Editing a minibinder against DNA polymerase V

The target is DNA polymerase V from Pseudogulbenkiania subflava DSM 22618, possibly just one domain of it: MTIPLLARVAHAGFPSPASNYLDQSLNLHDYLVEDKPATFFMRVATDDMKGFGIQRGDILVVDRGRTPQHEQIVVAELDGEFVVRQFRQRGNRMALVSHGEHHRATLFEEGQELRVFGVVTSSIHQFVRTR

The starting binder is: MKIKVRAFDLDPETGELREIEETEEDIRLGKRYARELRREFPKAKLPEGFFAQPPDRGNRLIEFSEVED

In silico complex, binder last:
Amino acid sequence: MTIPLLARVAHAGFPSPASNYLDQSLNLHDYLVEDKPATFFMRVATDDMKGFGIQRGDILVVDRGRTPQHEQIVVAELDGEFVVRQFRQRGNRMALVSHGEHHRATLFEEGQELRVFGVVTSSIHQFVRTR
Amino acid sequence: MKIKVRAFDLDPETGELREIEETEEDIRLGKRYARELRREFPKAKLPEGFFAQPPDRGNRLIEFSEVED
Repeated sequence: MTIPLLARVAHAGFPSPASNYLDQSLNLHDYLVEDKPATFFMRVATDDMKGFGIQRGDILVVDRGRTPQHEQIVVAELDGEFVVRQFRQRGNRMALVSHGEHHRATLFEEGQELRVFGVVTSSIHQFVRTR
Repeated sequence: MKIKVRAFDLDPETGELREIEETEEDIRLGKRYARELRREFPKAKLPEGFFAQPPDRGNRLIEFSEVED
């Protein structure tokens, strides 16, 4: 992402000396989506990640062209469901971490399968619902 | 397996999603996305709330989810 963010305070509404946050002509899709063929969107169905700022009803921008790295948020398969978790990796061990009220982790040892759908690059939270 | 397909326009300035009437091509694309994901993730159910953006369709998003037979 090489385009400067001119609307950093859109939710707060106060001005910035470096930019005018009120420019509603900023193409948000181009800002959020780096690689259209690899990009999916997912609506968050639970509060399991509230501690990471991801709430029920949010829209996630998911990039399937990225390799997960330590501390990134991912969508992964766990027990037959797609889930949103923080990916953690230390040496040969990987973990998926959720943060609702408390941290909870699922550990994967070397040789255990962890199937990542994609890396979450952004989360969009709407305070006013259109439906 | 039955696949439910819905179509949406994304407003690039506001980020608002507006449901629109799906075309036959939207249905075809949604079923294709679902088949491809089922091959890669054979154990996972495709829930509501997954959207793909097909190339060359502008700001059109396609939702595809599994429904019970």

All structures here are modelled, and each verdict on binding is a prediction drawn from the computed interface rather than a measurement.

The first mutant is P55K, at a binder loop proline with no steady hold on the target. The modelled interface improves, and this becomes the baseline. Lys55 lies against the target's Lys36, and the binder shifts, giving up contacts with the target's Leu28 and His29. Binder Gln53 now makes a backbone hydrogen bond to target Thr39 and rests on target Phe41. Since two lysines have no charge attraction, the benefit may come from this extended strand pairing.

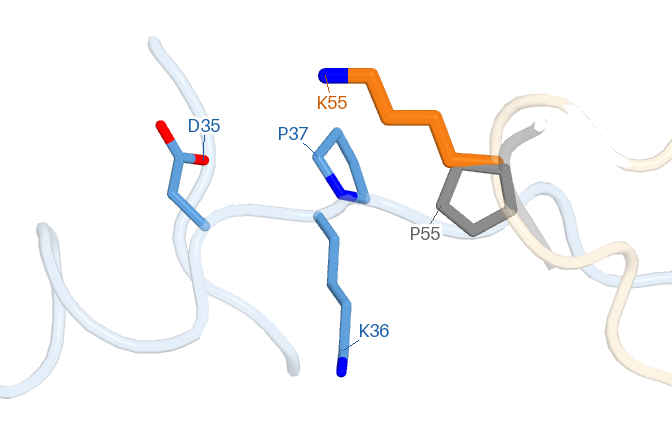
P55K near the target's Asp35, Lys36 and Pro37, with the old side chain in gray, the new one in orange and target residues in blue. Dashes in these pictures mark polar contacts in a single prediction; the text counts only contacts that most of the models share.

L37Y+F64L changes two binder residues that touch aromatic rings: Leu37, in the helix, meets target Phe117, and Phe64, in the fourth strand, meets target Phe40. The result is a large predicted loss, with no reliable placement of the binder. Tyrosine may be too bulky or leucine too small, but the pair cannot separate these explanations.

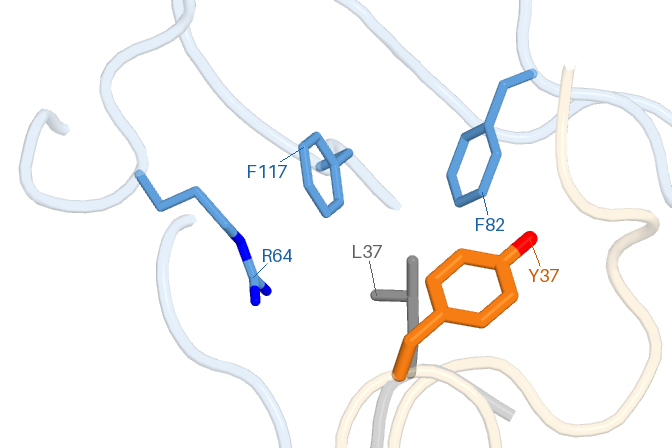
L37Y with the target's Arg64, Phe82 and Phe117.

In L17Q+F41H, the binder's Leu17, on the second strand, only grazes target Arg43 and Ile59, while its loop residue Phe41 nestles among target Glu77, Phe82, Arg115, Val116 and Phe117. Predicted binding is reduced. Gln17 gains a hydrogen bond to Arg43 and His41 gains one to Glu77, but the histidine no longer reaches Arg115 or Val116. Binder Gln53 and Leu61 also leave the target's Phe41. The new polar contacts probably fail to repay the lost packing.

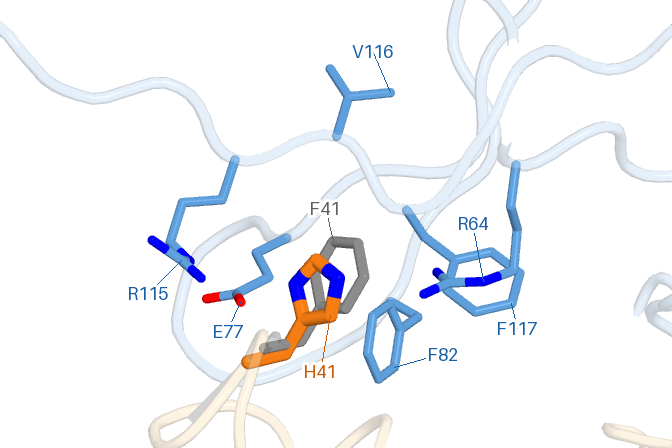
F41H among the target's Glu77, Phe82, Arg115, Val116 and Phe117.

F41N+A52D replaces the same binder phenylalanine along with Ala52, which sits on the third strand against target Phe40. The modelled interface deteriorates sharply, leaving no dependable pose. Both edits put polar groups against aromatic surface, where shedding water is costly, so either could be responsible.

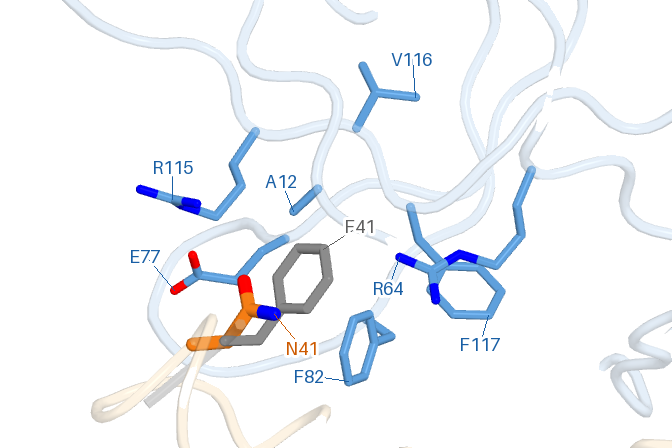
F41N beside the target's Glu77, Phe82 and Phe117.

Q53T alters the third-strand binder residue that pairs with target Thr39 and leans on target Phe41. Predicted binding is essentially unchanged, and the baseline stays. Thr53 keeps those contacts and adds hydrogen bonds to the backbone of target Lys36 and Thr39, while a shift in pose restores the binder's contacts with target Leu28 and His29. Extra contacts do not necessarily add up to a predicted gain.

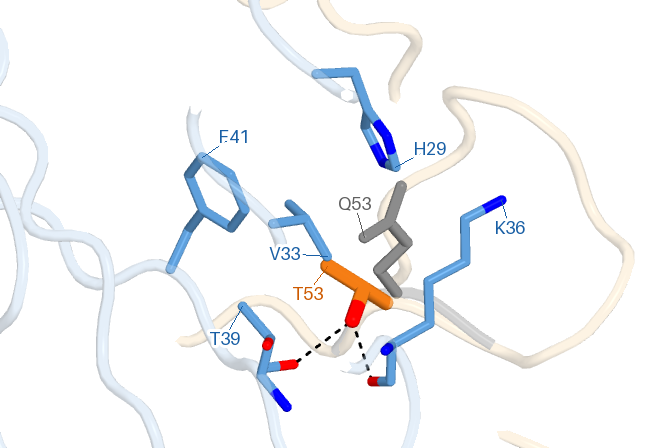
Q53T with the target's Lys36, Thr39 and Phe41.

Next is F51Q+R60I. The binder's Phe51, on the third strand, meets target Phe41 through both a backbone hydrogen bond and its ring, whereas Arg60, on the fourth, has no consistent partner on the target. The combination is computed to be strongly unfavorable, and the binder finds no convincing position. Losing the ring is the likelier cause, though an effect of Ile60 on the fold cannot be excluded.

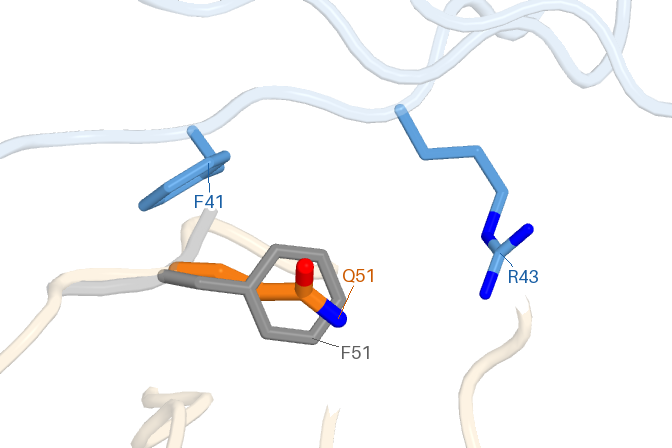
F51Q next to the target's Phe41 and Arg43.

F50Y adds a hydroxyl to the binder's Phe50, a third-strand residue touching target Met42, Phe82 and Phe117. This one edit brings a large predicted loss and no trustworthy pose. The hydrophobic pocket presumably lacks either room or a hydrogen-bond partner for the extra group.

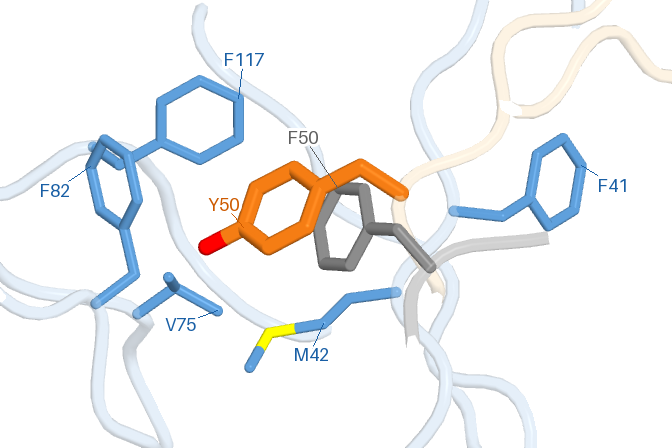
F50Y among the target's Met42, Phe82 and Phe117.

L61F enlarges the binder's Leu61, which reaches from the fourth strand to target Phe41. The mutant is inferior by the score. Phe61 still touches that ring, but the pose moves and binder Gln53 loses its own contact there, which suggests crowding.

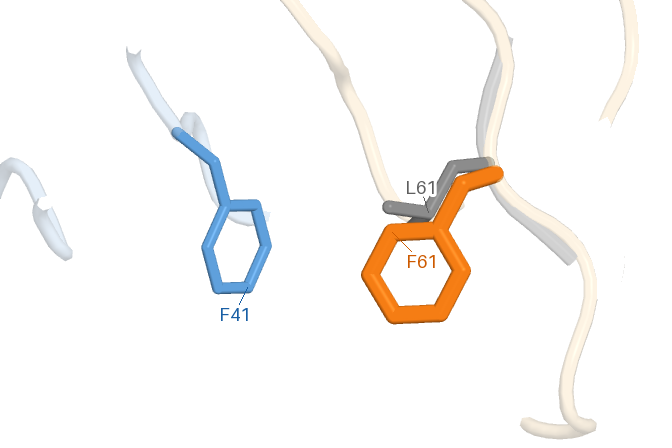
L61F beside the target's Phe41.

L37I swaps the binder's helix leucine, in contact with target Phe117, for its isomer. There is a predicted gain, and the edit joins P55K in the baseline. Ile37 touches target Phe40 and Phe82 as well as Phe117. Branching closer to the backbone seems to fit this aromatic cluster better, with no added bulk.

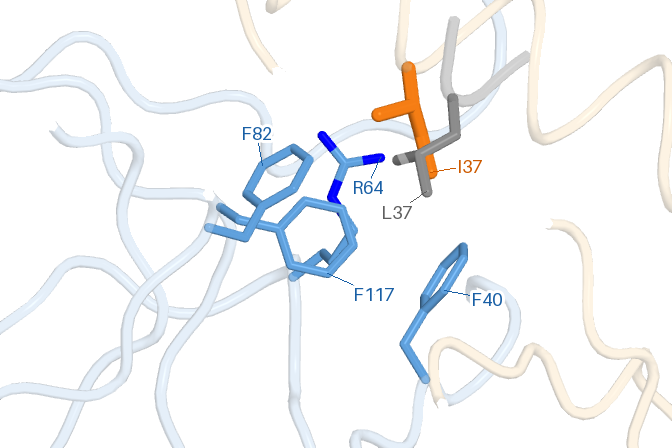
L37I with the target's Phe40, Phe82 and Phe117.

I37M+F51L changes that isoleucine, set against the target's aromatic cluster, together with the binder ring that rests on target Phe41. Predicted binding is greatly reduced. Met37 loses target Phe40, and binder Tyr33 comes away from target Ala38, while Leu51 keeps both its backbone bond and its packing. A flexible methionine and a smaller leucine may each fit less snugly, but these modest contact changes do not fully explain so large a drop.

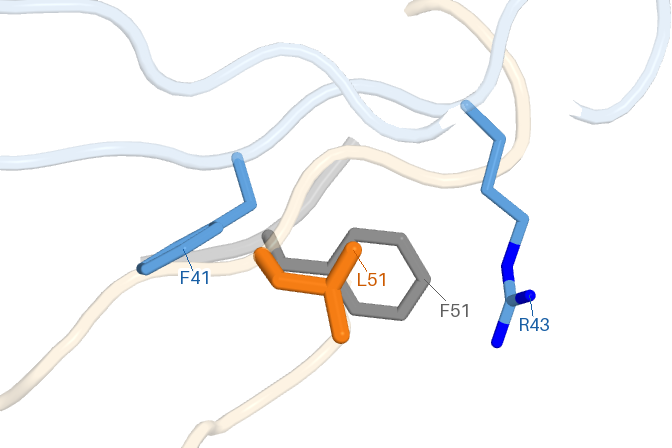
F51L near the target's Phe41 and Arg43.

F51D+L61M edits two binder side chains that share the target's Phe41. The modelled interface deteriorates badly. Met61 stays in contact, but Asp51 keeps only the backbone bond. The binder shifts, its Leu10 and Gln53 leave that ring, and its Gly49 loses a backbone bond to target Arg43. A charge in this hydrophobic patch is the main suspect, although it is not tested alone.

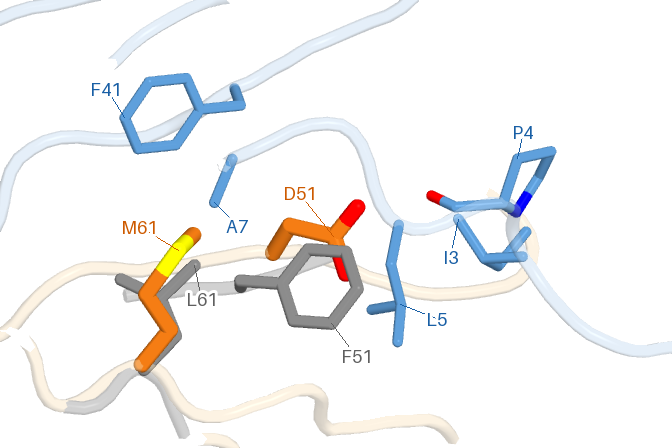
F51D+L61M with the target's Ile3, Pro4, Leu5, Ala7 and Phe41.

In A44V+F50L, the binder's loop residue Ala44 starts out touching target Phe82, and its Phe50 touches target Met42, Phe82 and Phe117. The pair is computed to be favorable, and both edits enter the baseline. Val44 spreads across target Glu77, Gly80, Glu81 and Phe82, while Leu50 lets go of Met42 but holds both rings. Valine may fill spare space as leucine eases a tight pocket, though neither can be credited individually.

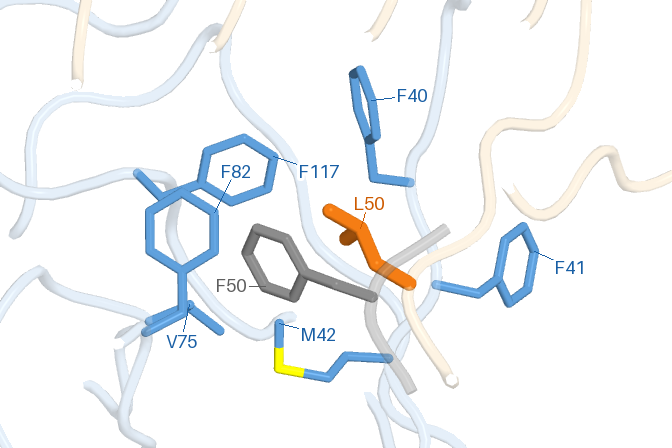
F50L among the target's Met42, Phe82 and Phe117.

L61F is now applied to this baseline, where the binder's Leu61 still rests on target Phe41. The outcome is a predicted loss. Phe61 keeps the contact, but binder Leu10 and Gln53 both lose theirs with the same ring. Seeing this in two backgrounds strengthens the case that phenylalanine crowds out its neighbors.

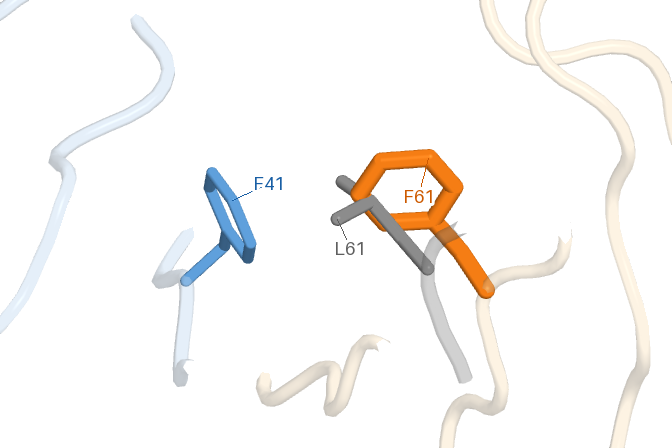
L61F against the target's Phe41.

R32K+F64L combines an edit at the binder's helix residue Arg32, which has no lasting target contact, with one at Phe64, which lies on target Phe40. The mutant is far inferior by the score. Lys32 merely brushes target Glu34, Leu64 hardly reaches Phe40, and binder Val44 loses target Glu81. Both mutants containing F64L fare very poorly, which points to the missing ring without proving it.

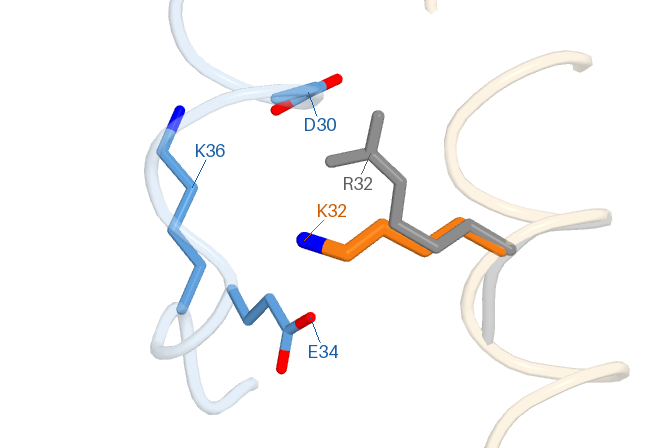
R32K near the target's Asp30, Glu34 and Lys36.

D56G removes the side chain of a binder loop aspartate that makes no regular contact with the target. Predicted binding stays about level, and the edit is not kept. Gly56 finds no steady partner either, so this position appears to contribute little.

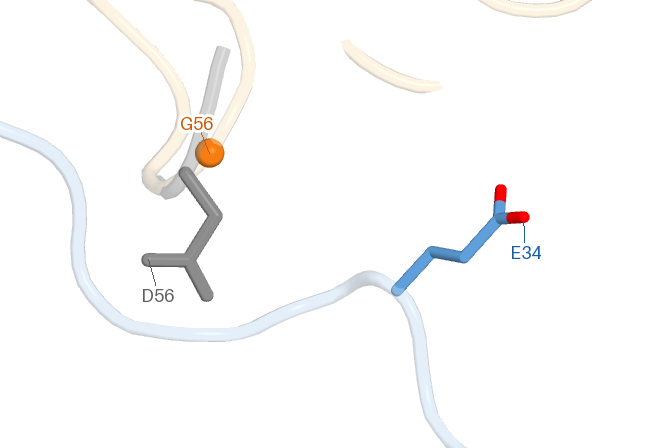
D56G with the target's Glu34.

E40N+F41M changes adjacent binder residues. Glu40, in the helix, forms a salt bridge with target Arg64 and a backbone hydrogen bond to target Arg115, and Phe41 occupies the site spanning target Glu77, Phe82 and Arg115 to Phe117. This is computed to be unfavorable. Asn40 keeps the backbone bond but loses the salt bridge, and Met41 misses Val116. Binder Leu46 and Pro47 take over from Ile37 and Leu50 on target Phe82. The missing charge and the rearranged packing could both contribute.

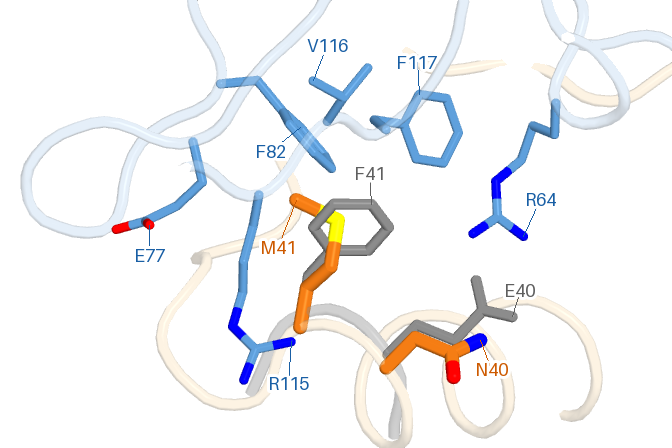
E40N+F41M with the target's Arg64, Glu77, Phe82, Arg115, Val116 and Phe117.

The best design overall is P55K+L37I+A44V+F50L, a large predicted gain over the start, with a confidently modelled interface: MKIKVRAFDLDPETGELREIEETEEDIRLGKRYAREIRREFPKVKLPEGLFAQPKDRGNRLIEFSEVED

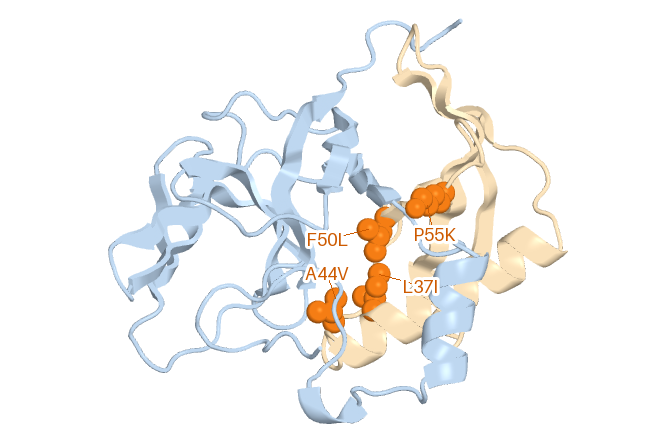
The whole final complex, with the target in pale blue, the binder in pale orange and side chains that differ from the start as orange spheres.

For this target, the predictions favor a paired strand with closely fitted hydrophobic side chains on both sides. Binder Gly49, Phe51 and Gln53 make backbone bonds to target Arg43, Phe41 and Thr39, and threonine serves about as well at 53. Lysine is preferred to proline at nearby binder position 55. Around the target's Phe41, the favored arrangement is the binder's Phe51 flanked by Leu10 and Leu61.

On the target's Phe40, Phe82 and Phe117, the predictions favor isoleucine at binder position 37, valine at 44 together with leucine at 50, a small Ala52, and phenylalanines at 41 and 64. At the edge, binder Glu40 supplies a negative charge for target Arg64.

The clearest things to avoid are tyrosine at binder position 50 and phenylalanine at 61. On evidence from paired edits only, the predictions also discourage replacing the binder's rings at 41, 51 and 64, putting tyrosine or methionine at 37, removing the charge at 40, or adding one at 52.